Interviewer: The target is biphenyl hydrolase-like serine hydrolase: MASTCITSEWEKGSMQSSYFLGCWALQFKQVSLLGWSDGGITALIAAAKYPSYIRKMVIWGANAYVTEEDSRIYQGIRDVSKWSEKARKPLEALYGHDYFAKTCEKWVDGINQFKHLPDGNICRHLLPLIQCPTLIVHGEKDPLVPRFHADFLLEHVKGSRLHLMPEGKHNLHLRFADEFNRLVEDFLQ

The starting minibinder is: MEELIVVVDRGELPDGKKIKLASVLSKDKSIKDIMKRHKKEVKEAAKKGMFFSHNFFDDDDDDD

Co-folded model of the target and the binder:
């Protein structure tokens, strides 16, 4: 069956993908999730909503809520003209300047709205519903996600484990790929 | 041992409609290959105007 697909099977409003048909037709009773940053938040929500379908989960760079400190961090990245050329140019080439710049602003403004909810709630209320073994990987030098978010996940996701990478940043799976890949492979065994 | 691994991403279509992107890799046993394939497919979808990944905070010092 297809080795990569786009799926909307756990939310409405997207096109049907071969993932759903393959899962139903091929007896895939469970899946394991790897989620980074925004994908990690999505994975937490999916694991909470479909607890018996998720075999294991690995997340890094994710946060279940928004604080004032988070809001200040997001404000610092809102204006892409202030980003380094190394960070900005590949995205401008891929998406075009105007769309990239506007989308970054929308993302920051959207996620900042969570700080006005009780306890800054993105998905902290869902964490107790997660039943799968969960590995949380955190870069101690991550400039976007403070360590207290990883600590919060460890405390509230039952059966989770935390692996710290002292020199890891937000992109730890890229910079320390050998360590990350081995850790994930061992965990998914 | 065959295992279905889903690399979860989040993003939007050109019209602003939100979608989830998942790379489903049941035959690749290496996490290295799974992550590289996911990154490649996200870039290809983006080039076609099909997908804007919200994980755009990736810096580029990563591929050797």

Designer: All structures and outcomes here come from computation, with no affinity measured.

Interviewer: The first variant combines V6I, E41D and D62E. On the binder's first strand, Val6 touches target Val31 and Leu33. Glu41, in its first helix, hydrogen-bonds to target Thr4, and Asp62 in the tail has no steady partner. What happens?

Designer: Predicted binding is about the same, so the starting design stays. Ile6 keeps the backbone pairing with the target's strand and adds Phe20, Asp41 still bonds to Thr4, and Glu62 remains free. These conservative changes seem to preserve what was there.

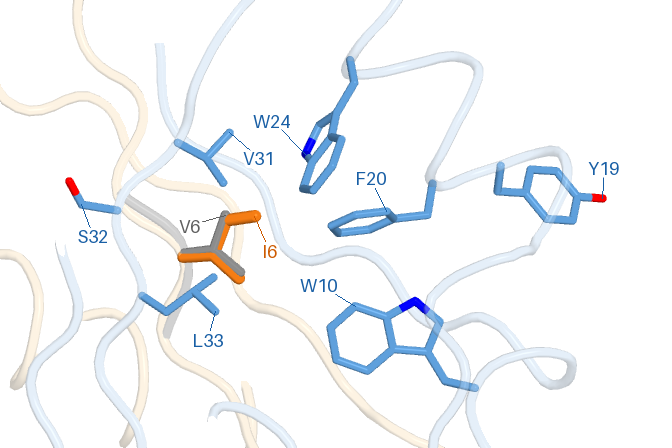
V6I near target Phe20, Val31 and Leu33, with the old side chain gray, the new one orange and target residues blue. These views use one predicted model apiece and draw its polar contacts as dashes; the description keeps to bonds found in a majority of the models.

Interviewer: What about K20V? Lys20, on the binder's second strand, lies against target Trp10, Glu11 and Thr42.

Designer: This is predicted to improve binding, and it becomes the best design so far. Val20 packs against target Met15 and Thr42, while binder Lys18 takes over the Trp10 contact. Valine favors strands, and a compact nonpolar group probably suits this spot better than a long charged one.

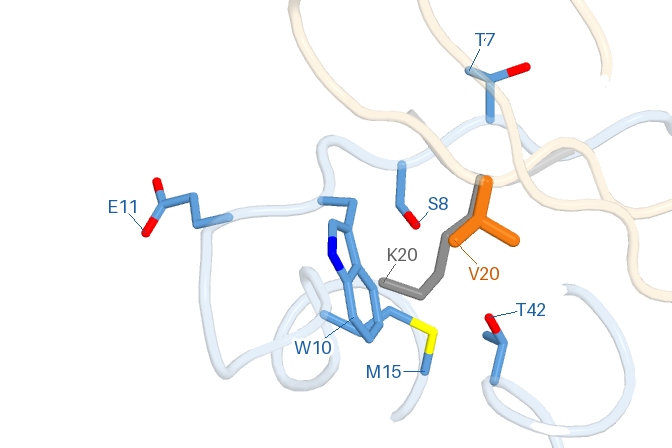
K20V with target Trp10, Glu11, Met15 and Thr42.

Interviewer: With Val20 in place, what does D61F do? The binder's Asp61, in the tail, only grazes target Lys86.

Designer: It leaves predicted binding essentially unchanged. Phe61 finds the target's nonpolar Ile77 and Leu144, but binder Arg10 loses its salt bridge to target Asp38 and other tail contacts go. The gains and losses may cancel, and Asp61 stays.

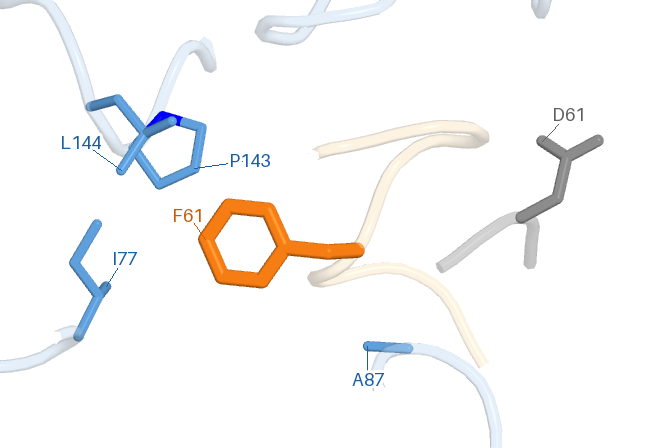
D61F with target Ile77 and Leu144, the old binder overlaid on the new pose.

Interviewer: And S53P? Ser53, in the binder's second helix, makes a backbone hydrogen bond to target Tyr95.

Designer: No real change in binding is predicted, so serine remains. Pro53 rests on target Trp107, and the backbone of binder Met50 now bonds to Tyr95. The neighboring loop appears able to take over that job.

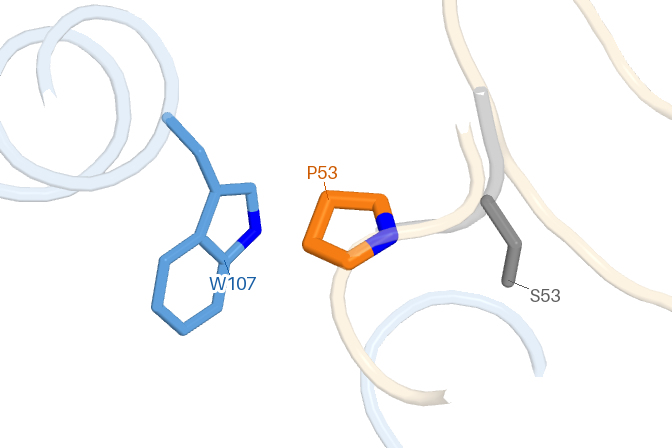
S53P beside target Trp107, the old binder overlaid on the new pose.

Interviewer: Next come M1F, L4I and I31R. The binder's Met1 touches target Phe28 and Lys29, and Leu4 on the first strand touches Trp24 and Lys29. Ile31, in the first helix, sits on target Asn181, Val184 and Glu185.

Designer: The combination is predicted to impair binding severely and is dropped. Phe1 keeps only Lys29, Ile4 moves to Phe28 and Val31, and Arg31 keeps only Glu185. The pose shifts, and binder Phe52 leaves target Tyr95, Tyr99 and Phe100. A charged side chain may fit poorly over Val184, though no single change can be blamed.

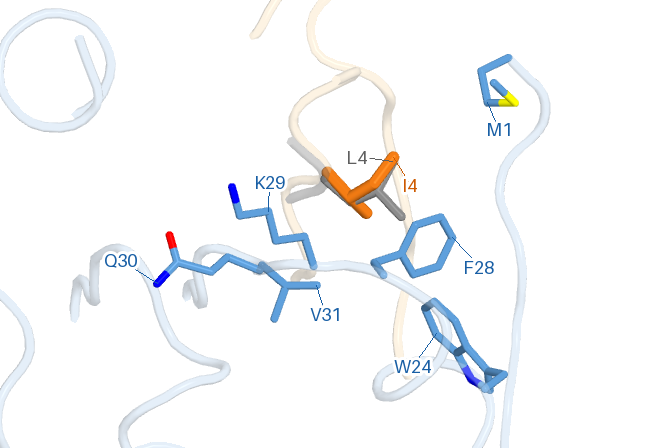
L4I with target Trp24, Phe28, Lys29 and Val31.

Interviewer: What about F52W alone? That binder loop residue packs against target Tyr95, Tyr99, Phe100 and Thr103.

Designer: Binding is predicted to hold about level, and the change is not kept. Trp52 merely brushes Tyr95, but the backbones of binder Gly49 and Met50 bond to Tyr99 and Tyr95. The loop seems to have more than one way of meeting this aromatic patch.

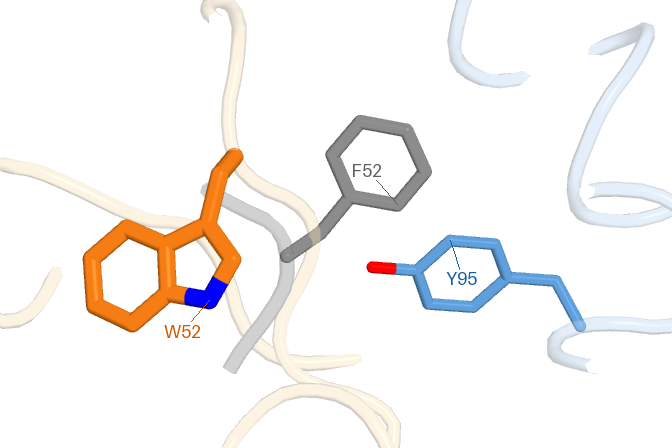
F52W beside target Tyr95, the old binder overlaid on the new pose.

Interviewer: How does V8L fare? The binder's Val8 pairs its backbone with target Leu34 and touches Gly39 and Thr42.

Designer: The binding prediction hardly moves, so Val8 stays. Leu8 preserves the pairing and reaches target Phe20, Leu33 and Ala43, while the salt bridge from binder Arg10 disappears. There seems to be room for a larger side chain, without a net reward.

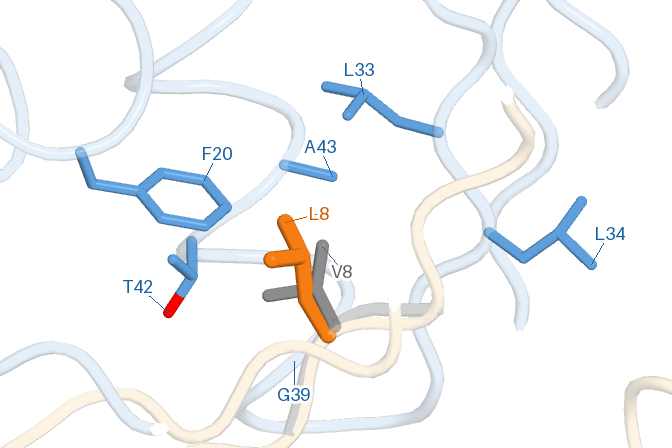
V8L among target Phe20, Leu33, Thr42 and Ala43.

Interviewer: Now take E2K, P14F and A22M. In the binder's loops, Glu2 has no steady partner and Pro14 skims target Tyr99. Ala22, on the second strand, pairs its backbone with target Ile6.

Designer: Together they are neutral for predicted binding, and none is kept. Lys2 meets target Phe28 and Phe14 packs against Tyr95 and Tyr99, but Met22 has no lasting contact. The added packing may offset the lost strand pairing.

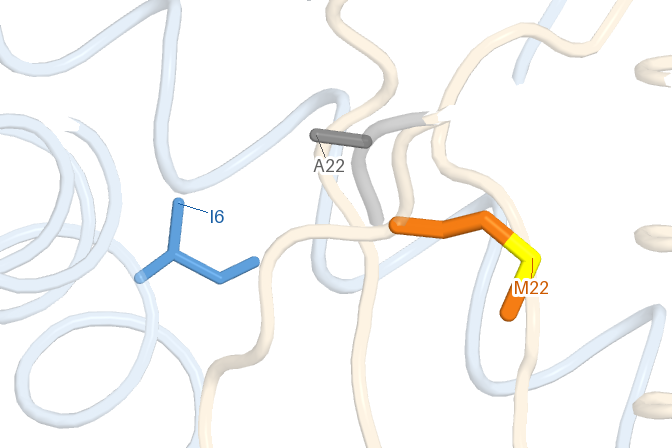
A22M near target Ile6.

Interviewer: And K39R, where the binder's first helix just reaches target Leu174?

Designer: Predicted binding stays much as it was, and lysine is retained. Arg39 packs against Leu174, while binder Asp58 and Asp59 lose contacts. Exchanging one long positive side chain for another probably matters little here.

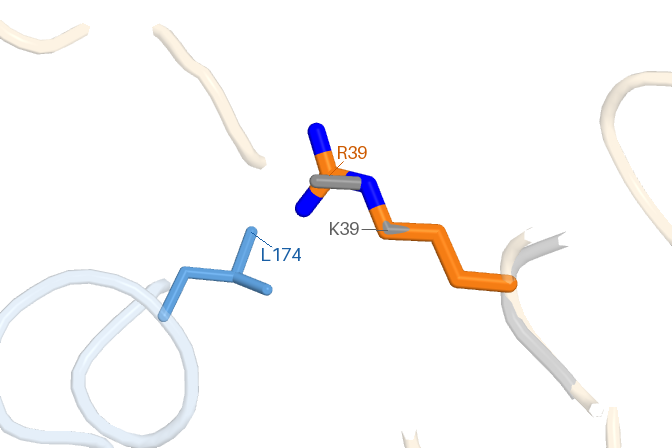
K39R beside target Leu174.

Interviewer: What of S26P, E41N and D60S? On the binder, Ser26 of the second strand touches target Met1, and Glu41 grazes Cys5. Asp60, in the tail, hydrogen-bonds to target Ser84 and lies against Lys86.

Designer: This variant is predicted to improve binding and becomes the best design so far, with all its changes carried forward. Pro26 packs on target Ala2, while Asn41 and Ser60 have no steady partners. The pose shifts, bringing binder Pro14 and Gly49 to Tyr99, and Met50 to Tyr95, although salt bridges to Asp38 and Lys106 are lost. Proline's rigidity or the reduced negative charge could help, but the contacts don't single out a cause.

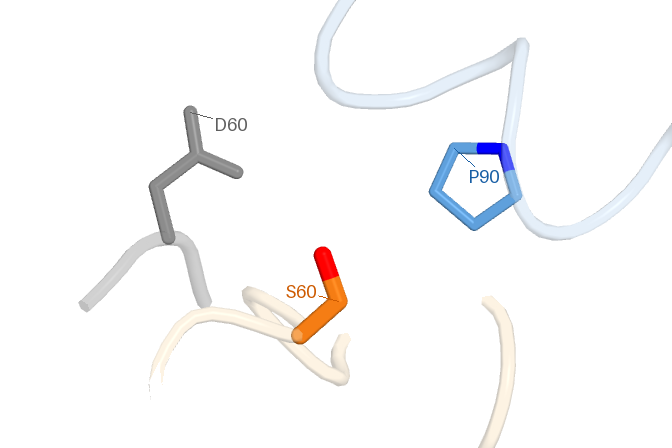
D60S near target Pro90, the old binder overlaid on the new pose.

Interviewer: From there, consider P14L, G16S and K32F. The binder's Pro14 rests on target Tyr99. Gly16 on the second strand barely reaches Lys106, and Lys32 in the first helix barely reaches Asn181.

Designer: They are predicted to impair binding and are discarded. Leu14 keeps Tyr99, Ser16 bonds to Lys106, and Phe32 lies on target Asp178, Asn181 and Arg182. Such polar surroundings may suit an aromatic ring poorly, and binder Ser53 loses a hydrogen bond to target Trp107, but the cause remains uncertain.

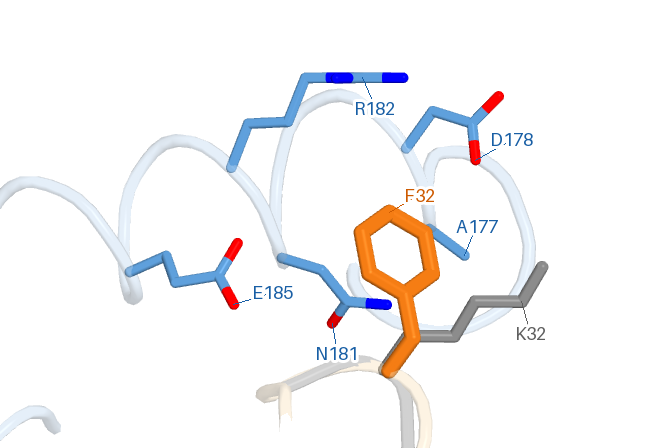
K32F with target Asp178, Asn181 and Arg182.

Interviewer: How about V7I, S60L and D61Q? Binder Val7 packs on target Leu34, Ser60 is free, and Asp61 now forms a salt bridge with target Lys86.

Designer: Little difference in binding is predicted, so the best design so far stands. Ile7 keeps Leu34, Leu60 meets target Ile77 and Trp83, and Gln61 bonds to the backbone of His170. The pose shifts and the binder's Gly49 and Met50 lose their bonds, perhaps cancelling the tail's gains.

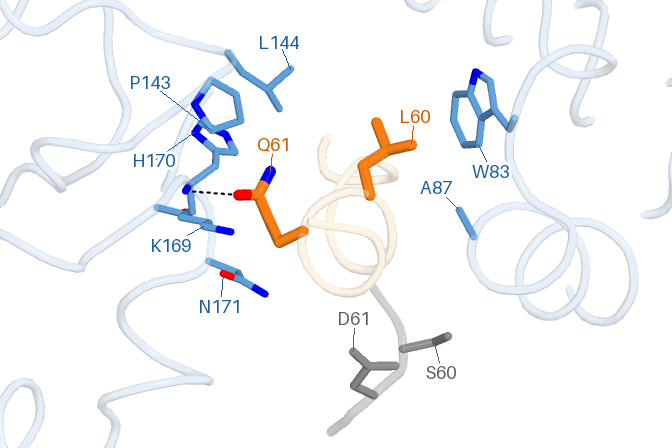
D61Q and S60L with target Trp83, Pro143, Lys169 and His170, the old binder overlaid on the new pose.

Interviewer: What does H54E do? His54, in the binder's second helix, leans on target Trp36.

Designer: It has no clear effect on predicted binding and is not adopted. Glu54 keeps Trp36 and bonds to the backbone of target Asp38 and Gly39. It also sits near Asp38's negative charge, so repulsion may offset those bonds.

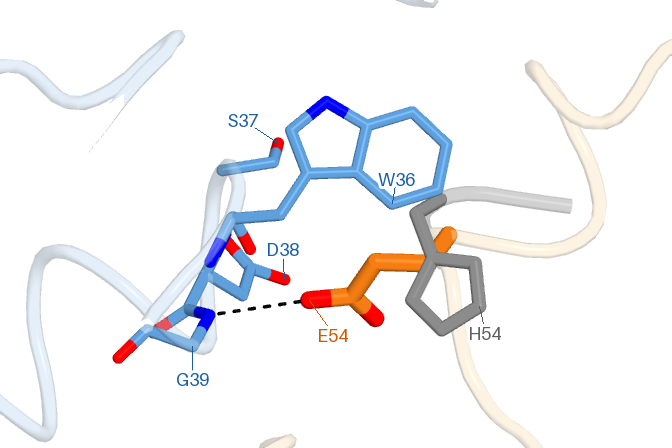
H54E with target Trp36, Asp38 and Gly39.

Interviewer: And F56L? In the same helix, Phe56 nestles among target Trp83, Leu91, Phe100, Cys104 and Trp107.

Designer: Binding is expected to stay similar, and Phe56 remains. Leu56 holds on to Trp83, Phe100 and Cys104 but loses the others. Filling this pocket completely does not appear essential.

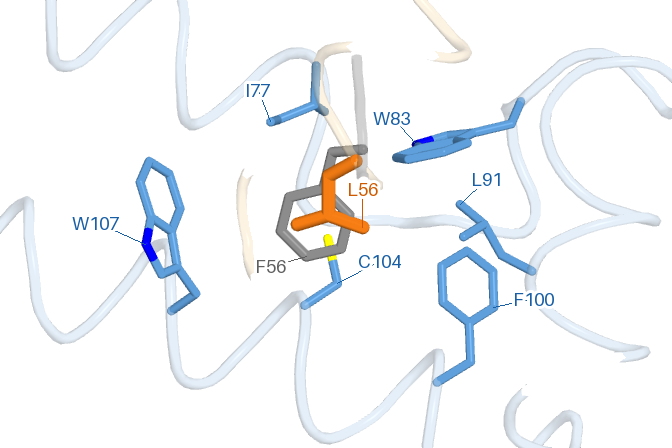
F56L among target Trp83, Leu91, Phe100, Cys104 and Trp107.

Interviewer: Next are E3A, R37N and D62L. The binder's Glu3 forms a salt bridge with target Arg55. Arg37, in the first helix, has no steady partner, and Asp62 grazes target Leu174.

Designer: The prediction is impaired binding, so these are left behind. Ala3 still touches Arg55 but cannot pair with its charge, and binder Leu4 loses its backbone bond to target Gln30. Asn37 bonds to target Ser3, and Leu62 meets Pro143 and Lys169. The missing salt bridge is a plausible cause, though it isn't isolated.

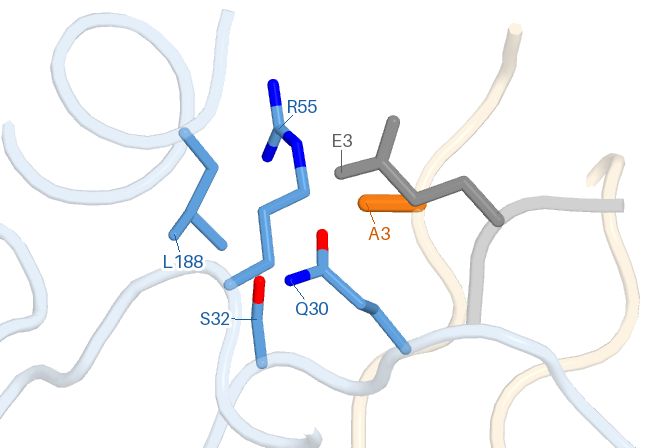
E3A with target Gln30, Ser32 and Arg55.

Interviewer: What about E12R, I31V and F56Q? Glu12, on the binder's first strand, skims target Tyr99, Thr103 and Lys106. Ile31 sits on Asn181, Val184 and Glu185, and Phe56 occupies its nonpolar pocket.

Designer: Predicted binding comes out roughly even, and nothing is carried forward. In a shifted pose, Arg12 packs on Thr103 and Lys106 and bonds to Tyr99, while Gln56 retains only Leu91. Val31 keeps the packing that arginine largely lost, suggesting a small nonpolar side chain suffices there.

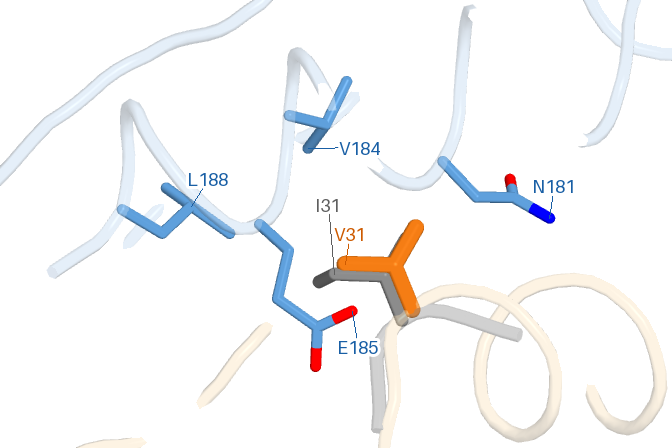
I31V with target Asn181, Val184 and Glu185.

Interviewer: Consider L4E, V24P and N55V. Binder Leu4 touches target Phe28 and pairs with Gln30 and Ser32. Val24, on the second strand, touches target Trp24. Asn55, in the second helix, touches Leu91 and hydrogen-bonds to Tyr95.

Designer: This set is predicted to impair binding and is not kept. Glu4 still touches Phe28 but loses the Gln30 pairing, Pro24 stays on Trp24, and Val55 keeps Leu91 without the Tyr95 bond. Charge beside an aromatic ring, proline within a strand and the lost side-chain bond could each contribute.

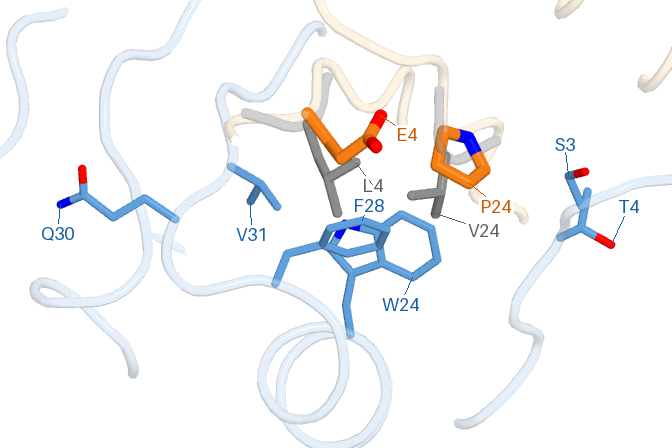
L4E and V24P with target Trp24, Phe28 and Gln30.

Interviewer: And R10H, P14M and S53Y? Arg10, on the binder's first strand, lies against target Asp38, and Pro14 against Tyr99. Ser53 hydrogen-bonds to target Asp38 and Trp107.

Designer: Binding is predicted to be about unchanged, so these are not adopted. His10 and Met14 keep the same partners, and Tyr53 packs on Asp38 and Trp107 without the hydrogen bonds. Packing may substitute for those bonds.

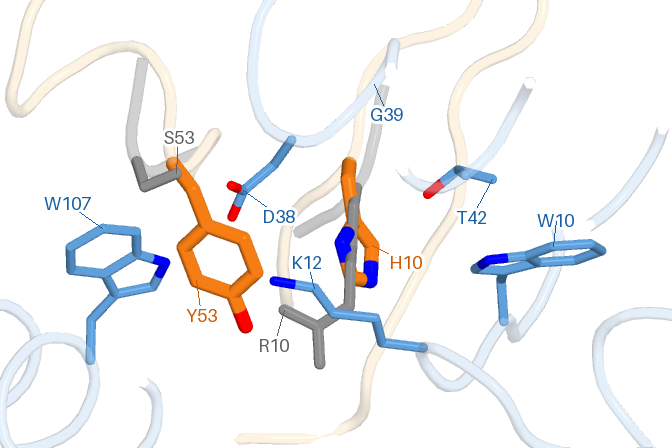
R10H and S53Y with target Asp38 and Trp107.

Interviewer: Which design is best overall?

Designer: The one carrying K20V, S26P, E41N and D60S. It is predicted to improve binding greatly over the start, and its modelled interface is confident: MEELIVVVDRGELPDGKKIVLASVLPKDKSIKDIMKRHKKNVKEAAKKGMFFSHNFFDDSDDDD

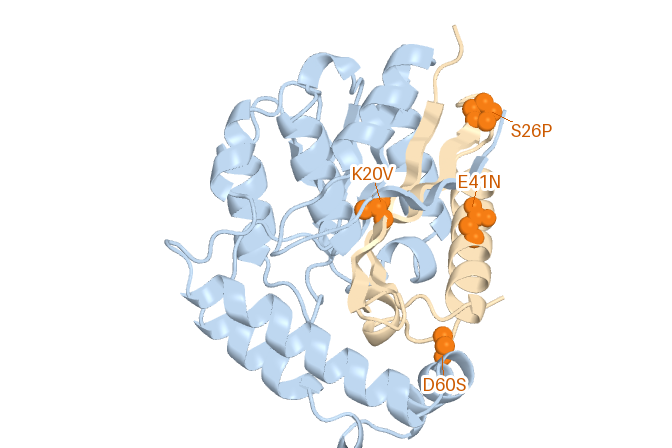
The final complex, with the target pale blue, the binder pale orange and side chains that differ from the start as orange spheres.

Interviewer: What does this target want from a binder?

Designer: The predictions favor a binder strand, from Leu4 to Val8, that pairs with the target's backbone at Gln30, Ser32 and Leu34 and offers nonpolar side chains. Beside it, they favor an acidic residue at binder position 3 facing target Arg55, and a compact nonpolar one at 31 over Val184. Valine at 20, against target Thr42, is the only change predicted to help on its own. Pro26, Asn41 and Ser60 are supported only as a group.

The binder's loop and second helix, from Gly49 to Phe57, cover the target's aromatic surface around Trp83, Tyr95, Tyr99 and Trp107. Backbone bonds, a polar Asn55 and nonpolar rings serve there, although positions 52, 53, 54 and 56 tolerate substitution.

The changes to be wary of are charge at binder positions 4 and 31, loss of the acid at 3, proline at 24 and an aromatic ring at 32, though each appeared only alongside others. Extra nonpolar contacts from the tail bring no predicted gain in these variants.